# Nanobody swaps against a Campylobacteraceae Hpt domain-containing protein

Target, an Hpt domain-containing protein from a Campylobacteraceae bacterium: MKIDIESLAAKLGFENEEVAMLLEMFLETAHASMQALKVAIEMDDFDAIREHAHSIKGSAANLTLEPLYLAAKTLEEAAKAQQAIDYMQHYAQLEALISEISVPEVI

Starting nanobody, numbered sequentially along its chain: EVQLVESGGGLVQAGGSLRLSCVASGIDFDNNILAWYRQPPGNERDWVATIDNDLTRDADSVKGRFTVSRDNAKNTLYLQMNSLEPEDTATYYCWDFANRIWGQGTLVTVSS

This is the structural model for those sequences.
Amino acid sequence: MKIDIESLAAKLGFENEEVAMLLEMFLETAHASMQALKVAIEMDDFDAIREHAHSIKGSAANLTLEPLYLAAKTLEEAAKAQQAIDYMQHYAQLEALISEISVPEVI
Amino acid sequence: EVQLVESGGGLVQAGGSLRLSCVASGIDFDNNILAWYRQPPGNERDWVATIDNDLTRDADSVKGRFTVSRDNAKNTLYLQMNSLEPEDTATYYCWDFANRIWGQGTLVTVSS
Repeated sequence: MKIDIESLAAKLGFENEEVAMLLEMFLETAHASMQALKVAIEMDDFDAIREHAHSIKGSAANLTLEPLYLAAKTLEEAAKAQQAIDYMQHYAQLEALISEISVPEVI
Repeated sequence: EVQLVESGGGLVQAGGSLRLSCVASGIDFDNNILAWYRQPPGNERDWVATIDNDLTRDADSVKGRFTVSRDNAKNTLYLQMNSLEPEDTATYYCWDFANRIWGQGTLVTVSS
């Protein structure tokens, strides 16, 4: 998903540089959670899938990243119920959404 | 309802330590990004520290002296303040990015 830094800053009530810092922190934690999520899926560990999907969902909520929040919530709920879905396909959807997020450089 | 309540402020001598707490009610901190801000007398609110899970970021003015932490089981955010300086005198506020709410603040006064 693509981020308009100025629109997000206005929504959150912060300066552009504060939002840029928050996005950098978000990407760092999201990448760590995505790595753990991938391992959990490969191991068929539903509790770990739920745990890491929950973390991504919470991080997305902090910044009002609705498409990412909904995708993570779907995965969390499926793992909590131990549903037989294509977890790796949902992982790829999360990865695609996160990969489009970039933090503008401040000169 | 949803509230953040800061506590632990007070008068302390320069070089001393304080631990601030921010307790949430009506919400669950769980995966929320949380921050401490401070407002020195007669000045605007300044960022102090932010925590996202295990990742922390600190303002340069407090780096090495302040440590932000959290205990999700107690729905509590902490700020450990060491080597306090008179310039640290301020009202300290906690902020929850997910719910976009401020606490009411706790006053810290550092005397020389």

All structures and binding effects here are computed predictions that experiments would have to confirm.

## D52->W/L55->A

In the binder's CDR2, D52 hydrogen-bonds to target T29, and L55 lies against target M25 and E28. What follows from enlarging one and trimming the other?

Prediction: The mutant ranks higher and becomes the working design. W52 spreads across target M25, F26, S59, N62 and L63, while A55 keeps M25. Covering this largely nonpolar patch probably helps, though neither swap is tested alone.

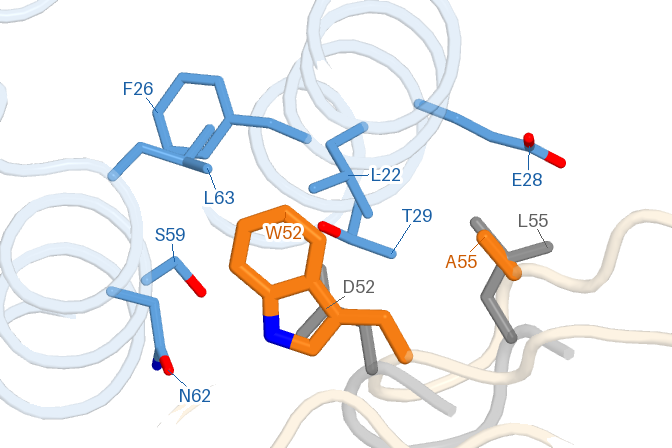
D52->W/L55->A near target F26, T29 and L63, with old side chains gray, new ones orange and target residues blue. These views use one predicted model apiece and draw its polar contacts as dashes; the text goes by what most predictions agree on, which may be fewer bonds.

## W52->Y/D54->Y/R100->L

Binder W52 covers that patch, D54 has no lasting contact, and CDR3's R100 touches target F14 and hydrogen-bonds to the L12 backbone. How do two tyrosines and a leucine compare?

Prediction: Predicted affinity is much lower. Y52 keeps most of the patch, but Y54 only grazes target T29, and L100 only L12. Losing the arginine's contacts may contribute.

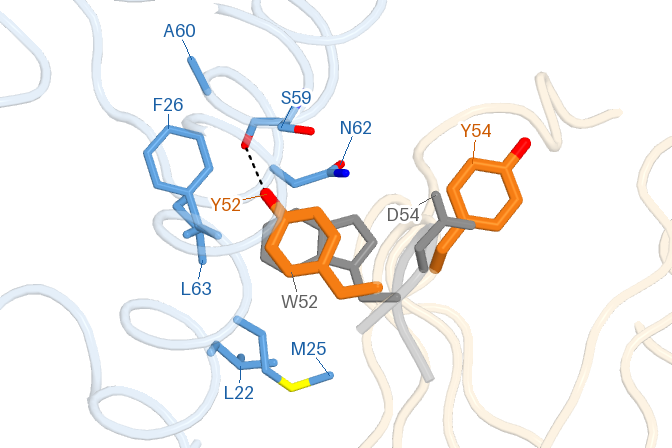
W52->Y/D54->Y near target M25, F26 and S59.

## N31->D/I33->L/D54->K

In CDR1, N31's backbone hydrogen-bonds to target N62, and I33 touches target L22 and N62. What happens when both change and CDR2's D54 reverses charge?

Prediction: This mutant ranks far lower. It has no reliable modelled pose, so contacts cannot explain the drop.

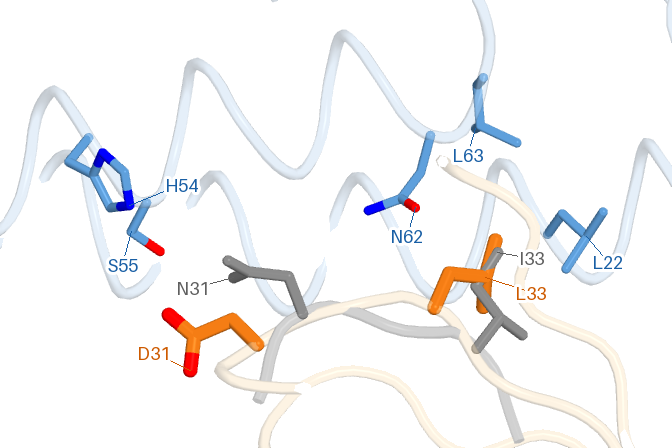
I33->L/N31->D near target L22 and N62.

## W52->V/R57->M

Alongside W52 in CDR2, R57 rests on target M21 and M25 and forms a salt bridge with E28. Can valine and methionine stand in?

Prediction: The pair is predicted to be strongly deleterious, and its placement is uncertain. Valine offers less surface and methionine no charge, so either could matter.

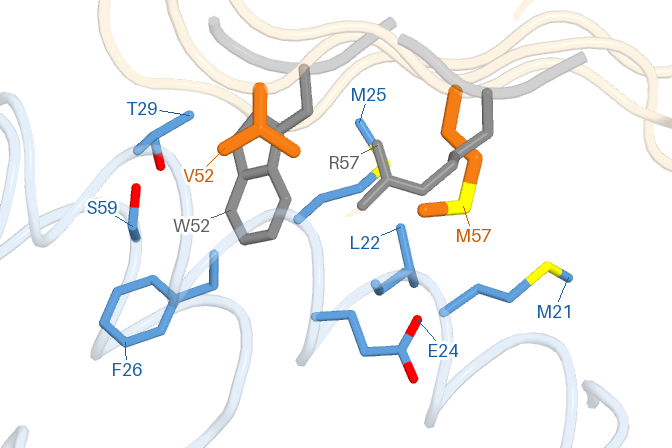
W52->V/R57->M near target M21, M25 and F26.

## A55->L/F97->W

Binder A55 touches target M25, while CDR3's F97 sits against target F14 and L22. What does more bulk at both sites do?

Prediction: The mutant ranks lower. L55 reaches target E28 and W97 adds L12, but binder N53 and R100 lose hydrogen bonds to target S59 and L12. The larger groups may unsettle their neighbours.

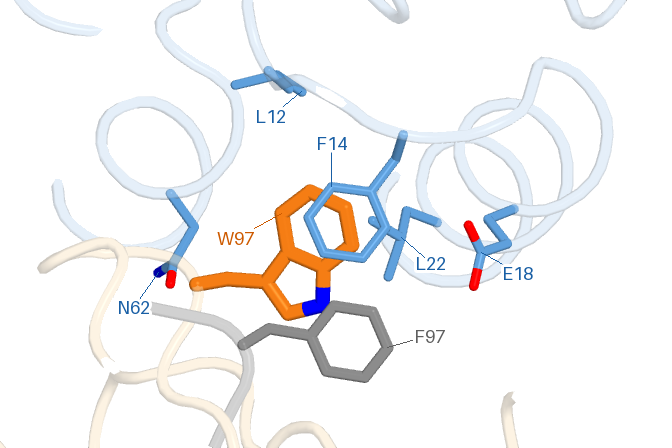
F97->W near target L12, F14 and L22.

## W52->Q/R57->H

Binder W52 supplies broad packing around target F26, and R57 the salt bridge to target E28. How do glutamine and histidine fare?

Prediction: Predicted affinity is far lower, with no dependable pose. Glutamine is more polar than tryptophan, and histidine is shorter than arginine and mostly uncharged, which may weaken both interactions.

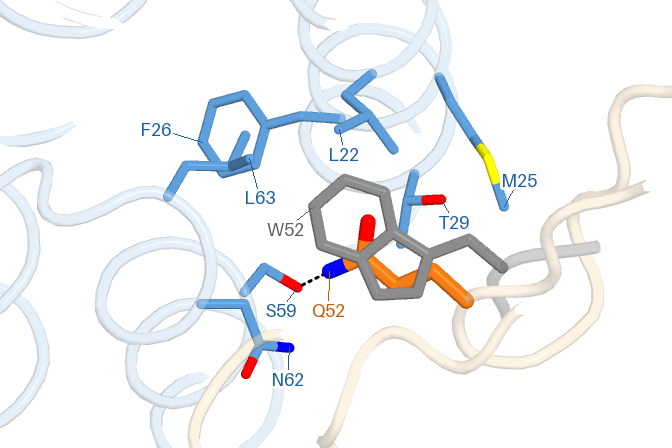
W52->Q near target M25, F26 and L63.

## I33->V/A55->I/R57->M

Binder I33 touches target L22 and N62, A55 touches M25, and R57 pairs with E28. What if all three carry new, nonpolar side chains?

Prediction: The combination ranks much lower. V33 loses target L22, I55 adds E28, and M57 lies along M21, E24 and M25. The added packing apparently cannot offset the losses, which include the salt bridge.

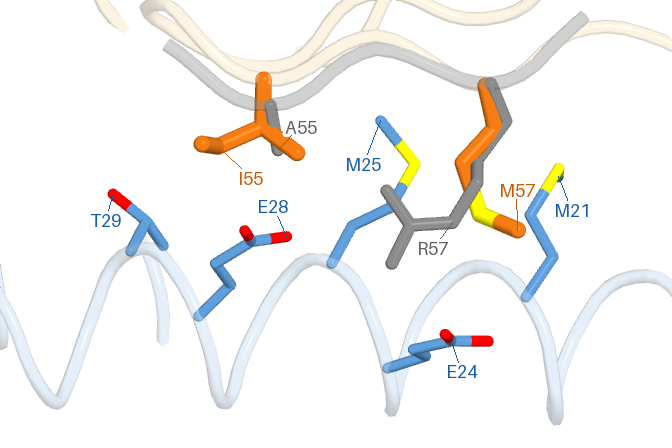
R57->M/A55->I near target E24, M25 and E28.

## W52->F/R57->N

Binder W52 and R57 both lean on target M25. What comes of a smaller aromatic ring and a short amide?

Prediction: These swaps are predicted to be highly deleterious, and the pose is unresolved. Asparagine cannot form a salt bridge, so phenylalanine need not be the cause.

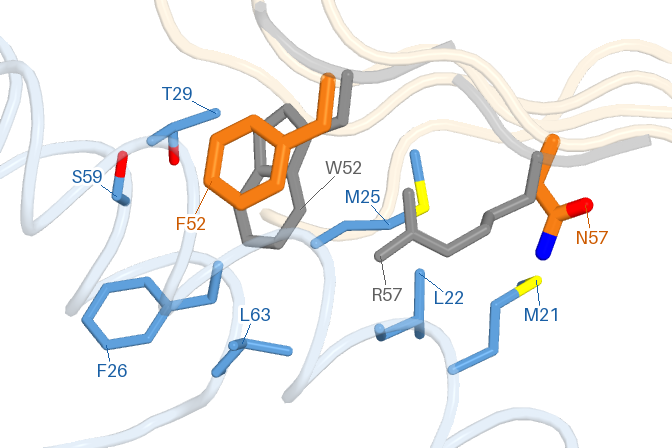
W52->F/R57->N near target M21, M25 and F26.

## A98->V

CDR3's A98 only brushes target N62. What difference do two extra carbons make?

Prediction: Predicted affinity is much higher, and this mutant becomes the working design. V98 settles against target N62, and binder F97 now reaches target E18. Valine may fill a gap or steady the loop, though these modest contact changes hardly explain so large a gain.

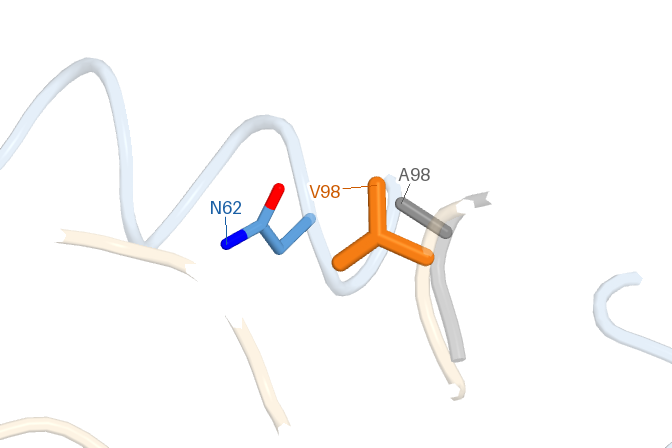
A98->V beside target N62.

## R57->W

Binder R57 combines packing on target M21 and M25 with charge pairing to E28. Can tryptophan take its place?

Prediction: The mutant ranks far lower and cannot be placed reliably. This lone swap shows that the position matters, probably because a long, flexible cation suits both the methionines and the glutamate.

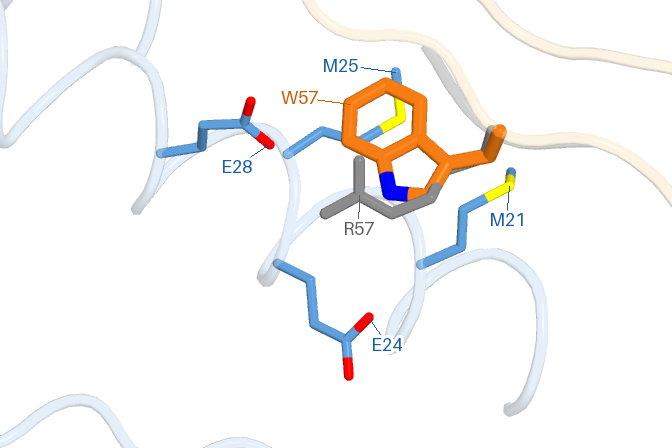
R57->W laid onto the earlier design's pose, near target M21, M25 and E28.

## N31->D/N32->P/N53->Q

CDR1's N31 bonds to target N62 through its backbone, N32 has no persistent contact, and CDR2's N53 touches target T29. How does changing these three asparagines play out?

Prediction: The set is predicted to be beneficial and is carried forward as the working design. D31 adds a side-chain hydrogen bond to target N62, and Q53 bonds to S59, although V98's packing on N62 fades. P32 stays off the target but might stiffen the loop. No single swap can be credited here.

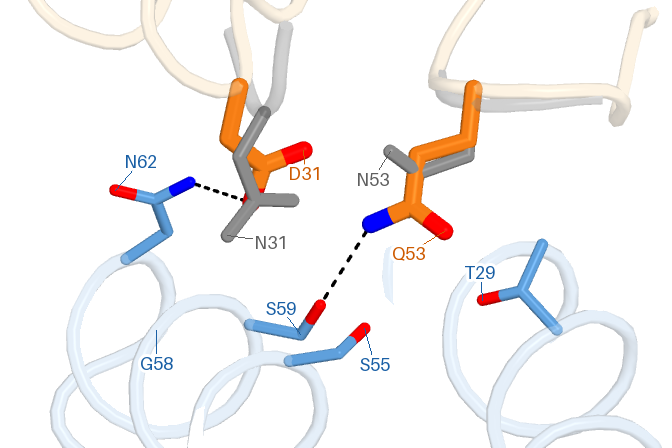
N31->D/N53->Q near target T29, S59 and N62.

## W52->L

Binder W52 now spans target L22, M25, F26, S59 and L63. How does leucine compare?

Prediction: Predicted affinity is lower. L52 retains only target M25 and F26, and new hydrogen bonds from binder D30 and Q53 do not compensate. The patch seems to need breadth as well as nonpolar character.

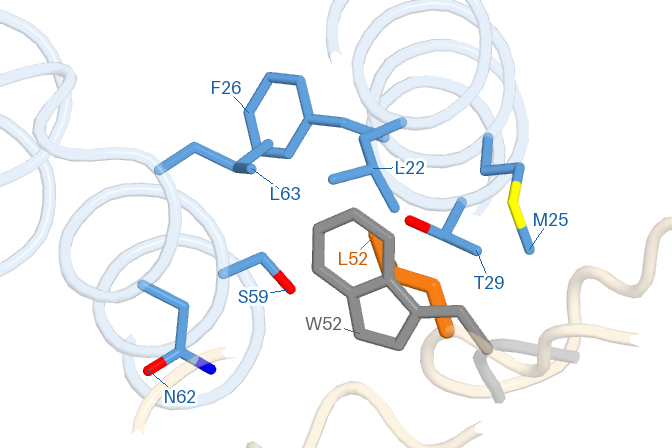
W52->L near target L22, M25, F26 and L63.

## I33->M/F97->V

Binder I33 now just skims target L22 and N62, whereas F97 nestles among F14, E18, M21 and L22. What results from lengthening one and shrinking the other?

Prediction: The pair ranks much lower, without a trustworthy pose. Valine may be too small for F97's site, but methionine could also contribute.

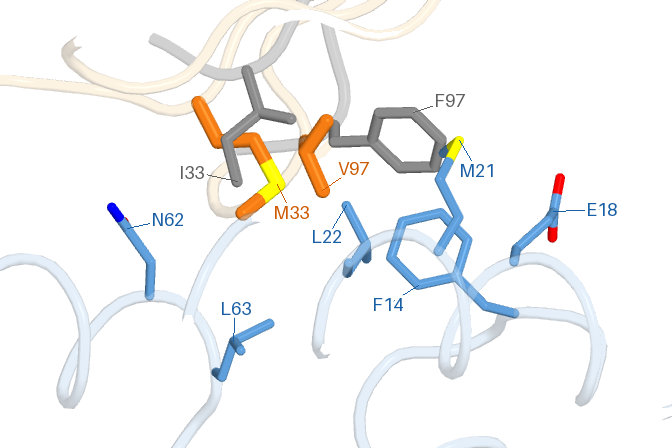
F97->V/I33->M near target F14, M21 and L22.

## D31->E/W52->R/R100->M

Binder D31 bonds to target N62, W52 covers the F26 patch, and R100 holds L12 and F14. What is the effect of replacing all three?

Prediction: The swaps are predicted to be severely deleterious, leaving the binding mode unclear. Putting a charge on the nonpolar patch is one possible cause.

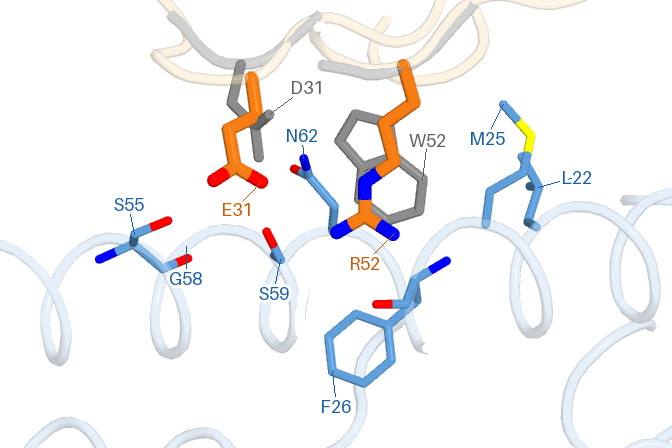
W52->R/D31->E laid onto the earlier design's pose, near target F26, S59 and N62.

## F97->L

Binder F97's ring touches target F14, E18, M21 and L22. Does an aliphatic side chain serve as well?

Prediction: The mutant ranks lower. L97 keeps target F14 and L22 but gives up E18 and M21, and framework Y37 loses its hydrogen bond to E18. Phenylalanine's flat ring probably fits this site more fully.

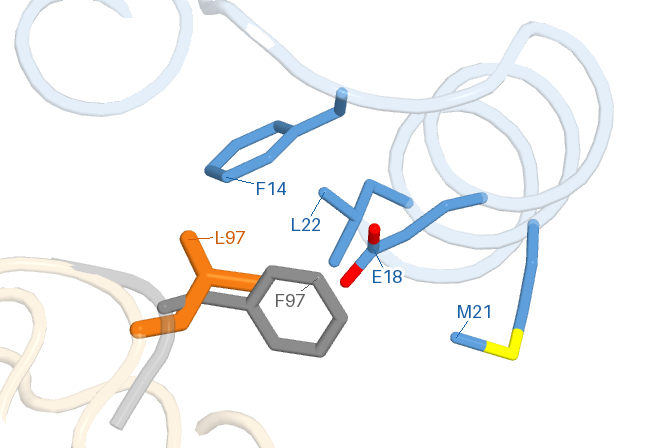
F97->L near target F14, E18, M21 and L22.

## D31->L

Binder D31 hydrogen-bonds to target N62 through both backbone and side chain. What changes with a nonpolar residue of similar size?

Prediction: Predicted affinity is lower. L31 keeps only the backbone bond, and renewed packing by binder I33 and V98 does not make up for it. The side-chain hydrogen bond appears to be useful.

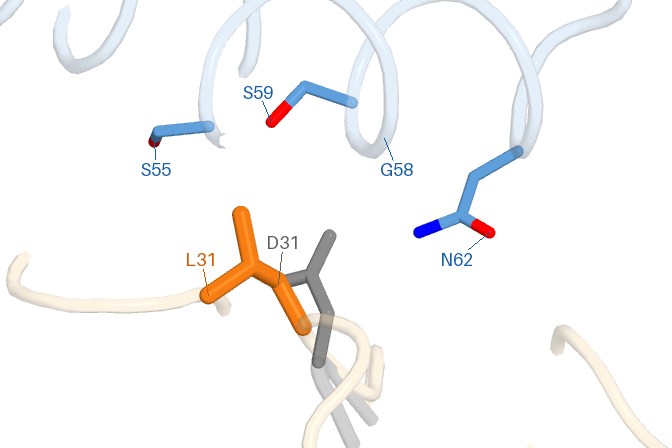
D31->L near target S59 and N62.

## What this target wants

The best design carries N31->D/N32->P/D52->W/N53->Q/L55->A/A98->V. It ranks far higher than the start, and its interface is predicted with confidence.

Final nanobody: EVQLVESGGGLVQAGGSLRLSCVASGIDFDDPILAWYRQPPGNERDWVATIWQDATRDADSVKGRFTVSRDNAKNTLYLQMNSLEPEDTATYYCWDFVNRIWGQGTLVTVSS

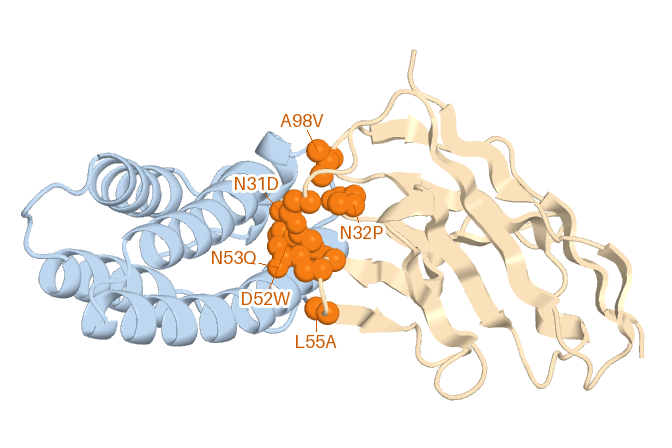
The final complex, with the target pale blue, the binder pale orange and side chains that differ from the start as orange spheres.

The predictions favor a nonpolar core with polar edges. Binder position 52 suits a broad tryptophan over target L22, M25, F26 and L63, and position 97 a phenylalanine among target F14, E18, M21 and L22. Binder R57 supplies the long, positive side chain that crosses the target's methionines to E28. Valine is favored over alanine at binder position 98, and a hydrogen-bonding aspartate over leucine at 31, facing target N62.

With less direct evidence, the predictions also favor keeping binder Q53 by target S59, a small A55 by M25, and R100 by L12 and F14. They argue against shrinking binder positions 52 or 97, giving up R57, or adding bulk at the expense of polar contacts.